The target was a DUF3846 domain-containing protein from an unclassified Fibrobacter, possibly one domain of it.

Target sequence: MKIKAFLIDVIGGNSRVVEIENKLEDYYRELHCELIDIQSRKVGKKVFDIICDDEGLMKEDNKISAIDNLGAPMFVGNLLVVNCKDGVETGLEDDEIEYVRERVQKLCTRNFPEGYEMLTQVEYC

The starting binder was a nanobody (VHH): EVQLVESGGGLVQPGGSLTLSCAASGFTVSKAFMAWYRQAPGKKRELVAGILPNGDTYYMDSVKGRFTISRDNAKNSVYLQMNSLRAEDTAVYYCAAFLNPSKGEPYWGQGTLVTVSS

This is the structural model for those sequences.
């Protein structure tokens, strides 16, 4: 069963909708990792599940991929943003995709002056 | 026990310079996301500059070109060099450490006051 997820692709530099199966192999492929973590977070005023590399901060090529409203780092590495209903990760609806896309912005760093897209307005629930 | 101790704040005239220091203990600064925040009276705390474990840095737009974050791993310390100071830079400056940003709250120092006034 395929679901729509919003990929924050800091490796590729862009964000986009992807269709994936709700299974570990698809998560590993999109996140470029072998161990994932799933965290519920507010993005703006809405709650989503964010799937990330559980070991991301320990990798030397890590990039900030999400910040809160005060600029604090919330995640590093690629992210998959999905919905969660009754404790199960589910696909995003079109309005949820737009909502997340509106909260993506470019981050420029010393090592990446051309910038890459990251998620903003991420808060603990 | 994690501790962050800021120092170097003070009174300075517009156009002046200050260097803030943050001495860390209980963890290795090169293994953490380290940052400087500031909080002006009546405003929310905001990020000023950050340095990642890999050494990459980033800044809020209003301080780019004027402020430089740096790290001395041998002294387990982080610095903020502030040049071309303006009145709007007046704030309490805090050192922060994010040992794992996705799984826990940051550690904060006590803050050091910077006042930019004629």
């Amino acid at each position: 069963m395929k679901i729509k997820a919003f990929l924050i692709d800091v490796i590729g530099g862009n964000s986009r909708v992807v269709e994936i199966e709700n299974k570990l192999e698809d998560y590993y492929r999109e996140l470029h990792c072998e161990l994932i973590d799933i965290q519920s977070r507010k993005v703006g005023k809405k709650v989503f599940d964010i799937i990330c590399d559980d070991e991301g901060l320990m990798k030397e090529d890590n990039k900030i991929s999400a910040i809160d409203n005060l600029g604090a780092p919330m995640f590093v590495g690629n992210l998959l943003v999905v919905n969660c209903k009754d404790g199960v990760e589910t696909g995003l609806e079109d309005d949820e995709i737009e909502y997340v896309r509106e909260r993506v912005q470019k981050l420029c760093t010393r090592n990446f002056p051309e910038g890459y897209e990251m998620l903003t307005q991420v808060e603990y629930c | 026990e994690v501790q962050l101790v800021e120092s170097g704040g003070g009174l300075v005239q517009p156009g002046g310079s200050l260097t803030l220091s943050c001495a860390a203990s209980g963890f290795t600064v090169s293994k953490a996301f380290m940052a400087w925040y500031r909080q002006a009276p009546g405003k929310k705390r905001e990020l000023v500059a950050g340095i990642l474990p890999n050494g990459d840095t980033y800044y809020m737009d209003s301080v780019k070109g004027r402020f430089t974050i740096s790290r001395d791993n041998a002294k387990n310390s982080v610095y903020l060099q502030m040049n071309s100071l303006r009145a709007e830079d007046t704030a309490v400056y805090y050192c922060a450490a994010f040992l794992n940003p996705s799984k826990g709250e940051p550690y904060w120092g006590q803050g050091t006051l910077v006042t930019v006034s004629s």

The site combined a hydrophobic patch, including target L57, I64 and A72 to F75, with polar groups at D54 and along the T109 to N111 loop. All structures and outcomes described here were computed, not measured, with each predicted complex judged at its interface. Numbering is sequential along each chain, and every replacement was in the binder.

The first candidate combined G to M at position 55, D to S at position 56 and F to V at position 98, and ranked far lower than the start. Binder D56 had hydrogen-bonded to target T109 and the backbone of R110 and N111, while binder F98 lay against target A72 and P73. Shortening either could have been costly, as could bulk at position 55, but no reliable pose emerged to distinguish these possibilities.

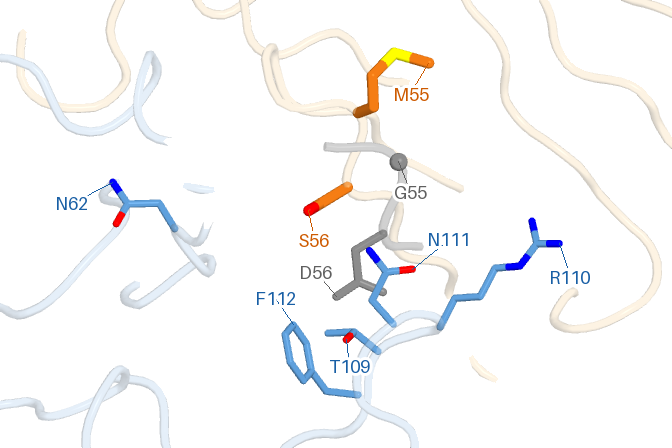
D to S at position 56 and G to M at position 55 (old gray, new orange) are shown with target T109, R110 and N111 (blue). Here and below, any dashes link polar atoms that lie close in one sampled model; some don't hold up in repeat predictions, and the text doesn't count them.

L to Y at position 99, in CDR3, left the ranking about level. The leucine had only grazed target L57, and the tyrosine found no consistent partner.

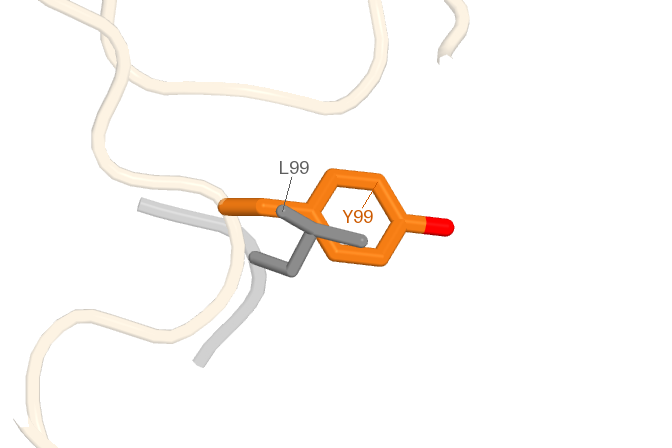
L to Y at position 99 is shown, with no target residue close enough to draw.

Y to H at position 58 with F to I at position 98 was expected to hurt badly. Binder Y58, in CDR2, had rested against target I64, L107 and T109. The candidate could not be placed confidently, perhaps because two broad packing surfaces shrank together.

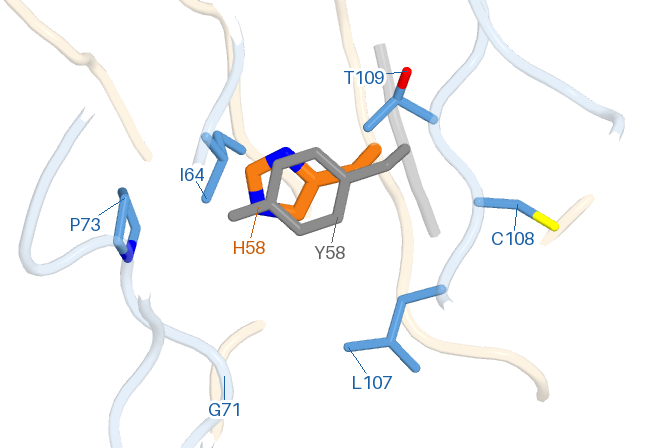
Y to H at position 58 is shown with target I64, L107 and T109.

K to R at position 103 made little difference. This CDR3 arginine kept the salt bridge to target D54 and added one to D37, but the starting design remained the incumbent.

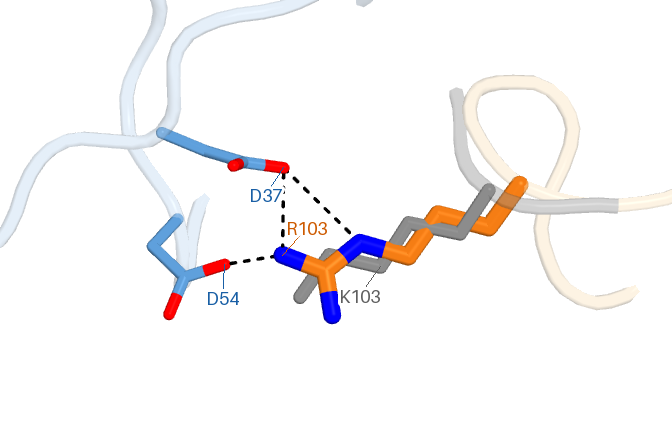
K to R at position 103 is shown with target D37 and D54.

L to N at position 52 with N to H at position 100 ranked higher and became the incumbent. Binder H100 packed against target L57, which the asparagine had only brushed, while position 52 largely withdrew from target I64. Binder F33 also traded target P73 for L57 and V76. Better coverage of L57 may have contributed, though neither replacement could take the credit alone.

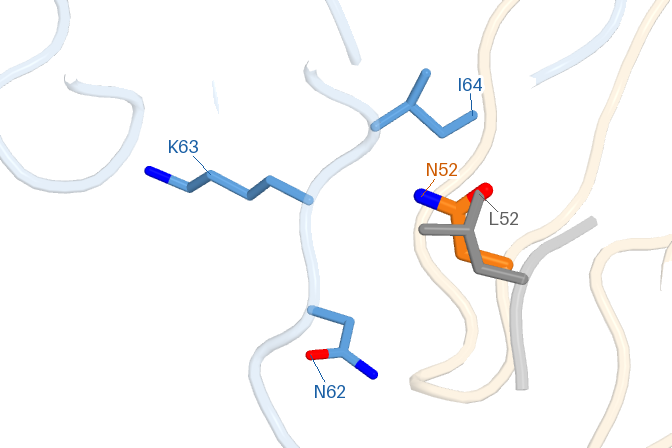
L to N at position 52 is shown with target N62, K63 and I64.

P to E at position 106, in CDR3, was expected to help and was carried forward. Neither residue made steady contact with the target. Binder F33 regained target P73, and framework Y37 gained packing and a hydrogen bond to the backbone at target L70. The effect appeared indirect, possibly arising from a loop freed of proline's constraint.

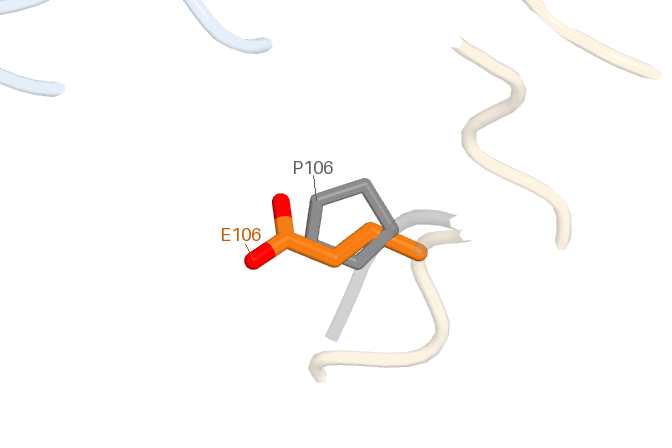
P to E at position 106 is shown, with no target residue within drawing distance.

F to Y at position 98 with P to I at position 101 ranked lower. Binder Y98 kept the phenylalanine's contacts. Binder I101 added target F75 to the proline's L57, P73 and M74, but lost a backbone hydrogen bond to target Y124. The backbone bond between binder S102 and target M74 also went, and such losses may have outweighed the added packing.

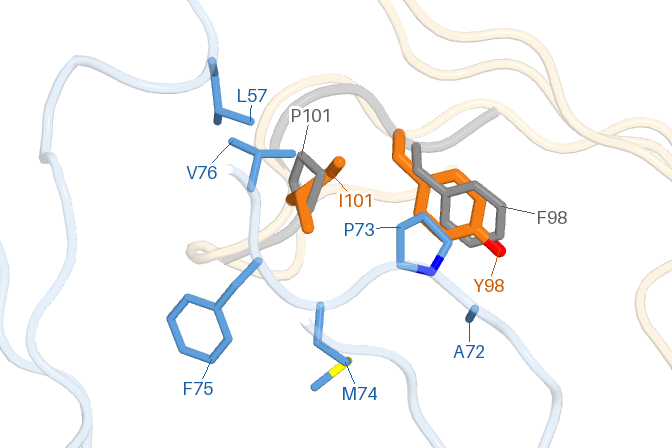
P to I at position 101 and F to Y at position 98 are shown with target L57 and A72 to V76.

N to M at position 52 with G to A at position 55 was roughly neutral. Methionine restored packing on target I64 and alanine preserved the backbone hydrogen bond to target R110, suggesting room for a small side chain at 55.

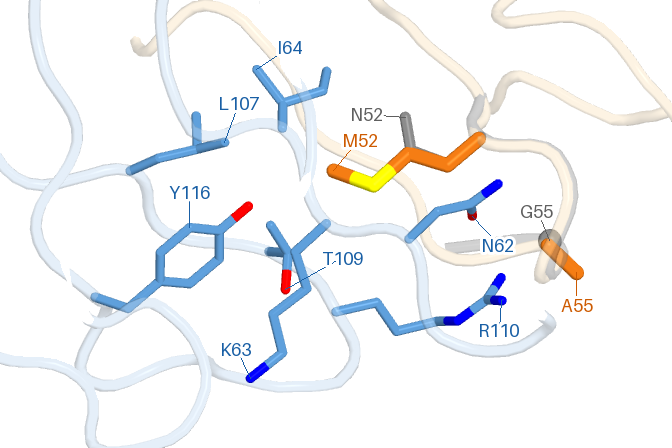
N to M at position 52 and G to A at position 55 are shown with target I64 and R110.

K to R at position 31, N to L at position 52 and P to I at position 101 together ranked far lower. The arginine reached target M58, the leucine met K63 and I64, and the isoleucine added F75 and V76. Meanwhile binder Y37 lost target L70, and binder F33 lost target V76. These mixed changes did not explain so large a drop.

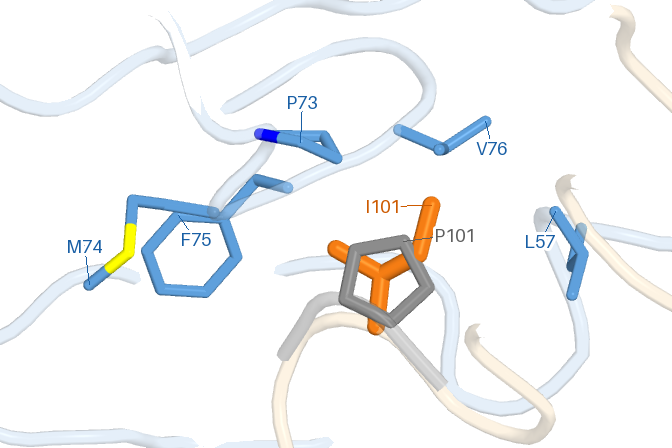
P to I at position 101 is shown with target L57 and P73 to V76.

F to Y at position 33, in CDR1, was expected neither to help nor to hurt. The tyrosine hydrogen-bonded to the backbone of target N62 and kept I64 and V76, but gave up P73, apparently an even trade.

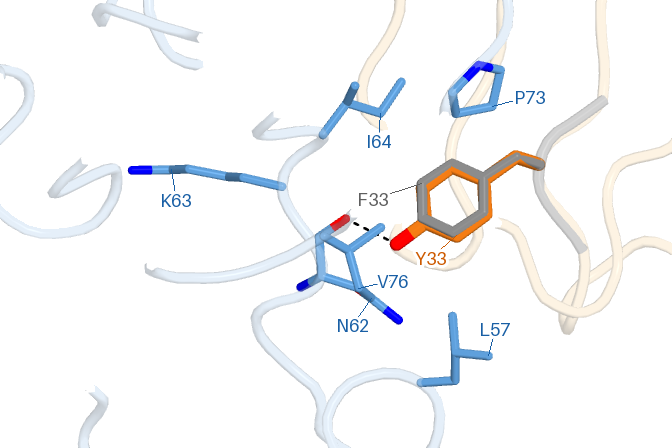
F to Y at position 33 is shown with target N62, I64, P73 and V76.

D to T at position 56 with P to H at position 101 ranked far below the incumbent, leaving no trustworthy pose. Threonine may have disrupted the aspartate's hydrogen bonds to target T109 to N111, or histidine may have fitted the proline's hydrophobic surroundings poorly.

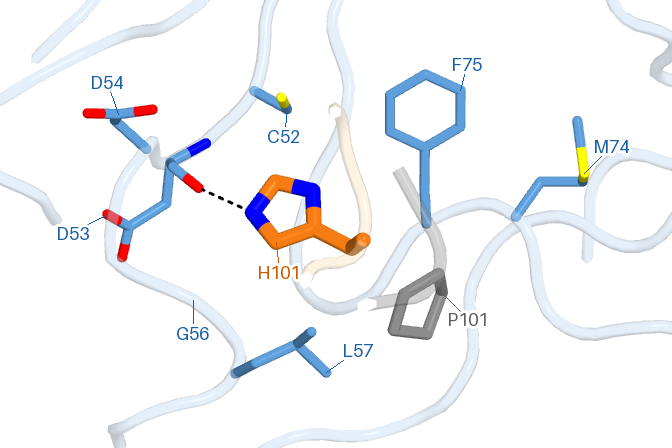
P to H at position 101 is shown with target D54, L57, M74 and F75.

P to L at position 101 ranked about level. Leucine kept the proline's contacts and added target F75, but binder H100 lost target L57 and binder S102 lost target M74 and F75. The larger side chain seemed to gain at its neighbors' expense.

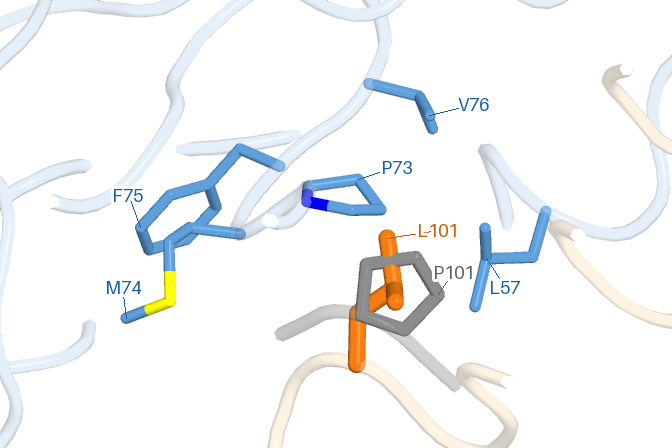
P to L at position 101 is shown with target L57, P73, M74 and F75.

N to M at position 54, F to K at position 98 and L to V at position 99 were together expected to hurt greatly. The binder adopted a different pose, with K98 forming salt bridges to target D68 and E123 in place of the ring's packing on A72 and P73. Binder M54 and V99 had no lasting contacts. A charge at 98 plausibly suited the original nonpolar patch poorly.

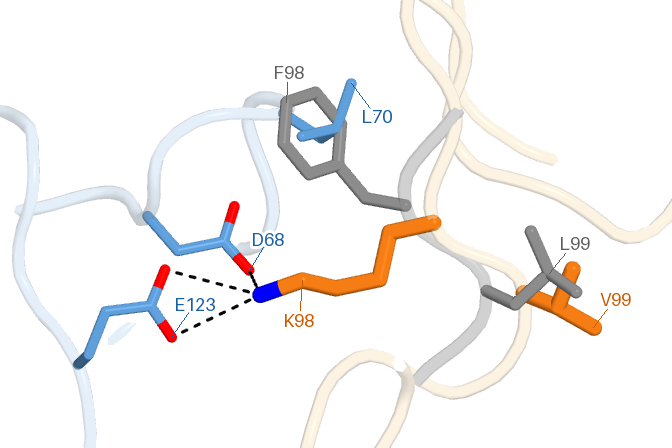
F to K at position 98 and L to V at position 99 are shown with target D68, L70 and E123, the old binder overlaid on the new pose.

The reversion H to N at position 100 barely moved the ranking. Asparagine now packed on target L57 too, so histidine seemed dispensable in this background, although it stayed in the incumbent.

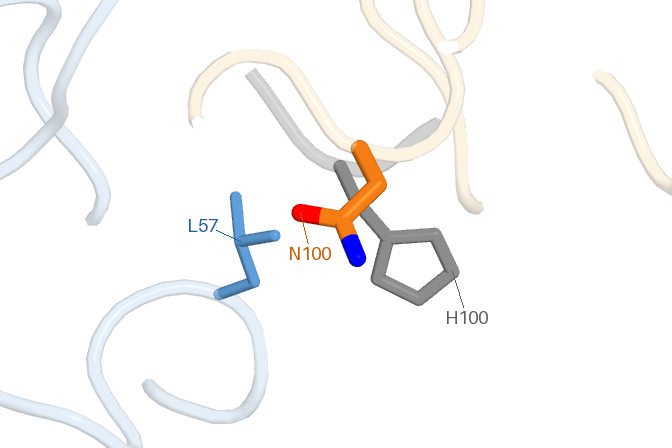
H to N at position 100 is shown with target L57.

N to E at position 52 with Y to I at position 58 ranked lower. Isoleucine kept only target T109 of the tyrosine's partners, and glutamate lay against hydrophobic target I64. Reduced aromatic coverage, an ill-placed charge or binder Y37's loss of target L70 could each have contributed.

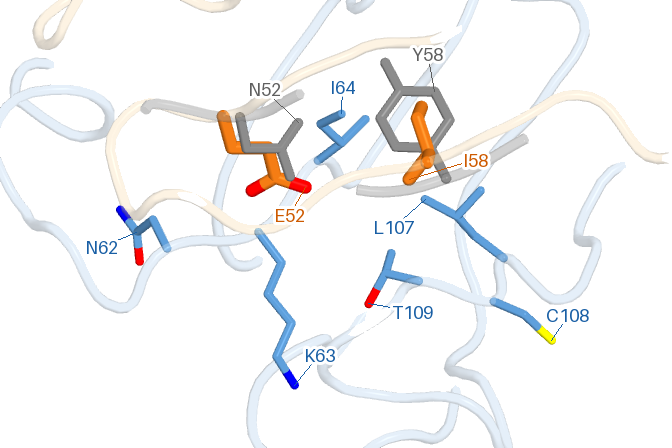
Y to I at position 58 and N to E at position 52 are shown with target I64, L107 and T109.

N to L at position 52, F to Y at position 98 and P to I at position 101 together ranked higher and were kept. Binder L52 packed against target K63 and I64, where asparagine had only skimmed I64. Binder Y98 retained target P73 while Y37 took over target A72, and binder I101 reached target F75. The same replacements at 98 and 101 had ranked lower alongside N52, so leucine made the difference in this setting, probably through hydrophobic packing.

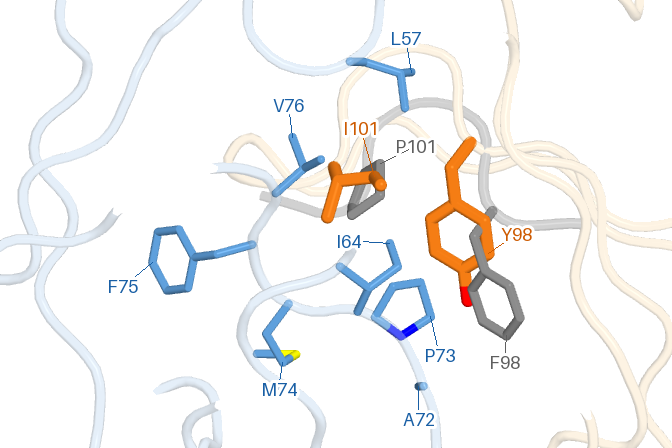
P to I at position 101 and F to Y at position 98 are shown with target L57, I64, P73 and F75.

That candidate was the best overall, ranking far higher than the start with a confidently predicted interface. It carried Y98, H100, I101 and E106, with position 52 back at its original leucine.

Final sequence: EVQLVESGGGLVQPGGSLTLSCAASGFTVSKAFMAWYRQAPGKKRELVAGILPNGDTYYMDSVKGRFTISRDNAKNSVYLQMNSLRAEDTAVYYCAAYLHISKGEEYWGQGTLVTVSS

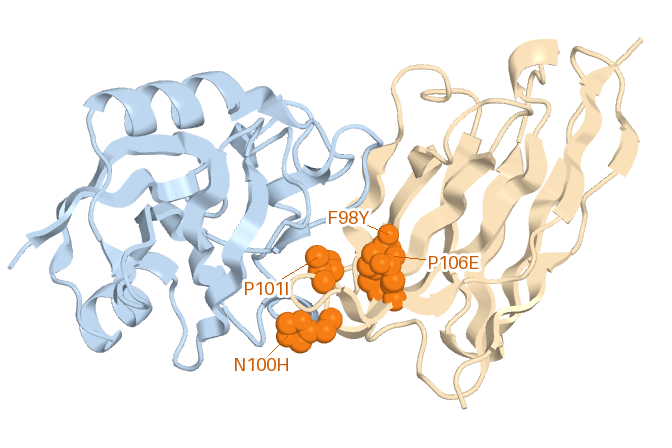
The final complex is shown with the target pale blue, the binder pale orange and side chains differing from the start as orange spheres.

The predictions favored hydrophobic coverage flanked by polar contacts. Binder F33, L52 and Y58 gathered around target I64, an aromatic ring at 98 covered target P73, and a nonpolar residue at 101 met target L57 and P73 to F75. On one flank, binder D56 and the adjacent backbone hydrogen-bonded to target T109 to N111. On the other, binder H100, S102 and a positive charge at 103 engaged acidic target D37 and D54. Glutamate was favored over proline at binder position 106 despite making no steady contact.

The predictions disfavored every candidate that replaced binder D56, replaced Y58 or removed the ring at 98, although those replacements always came with others. They also favored judging combinations over accumulating contacts: binder L52 and I101 ranked higher with K31 and Y98, yet far lower with R31 and F98.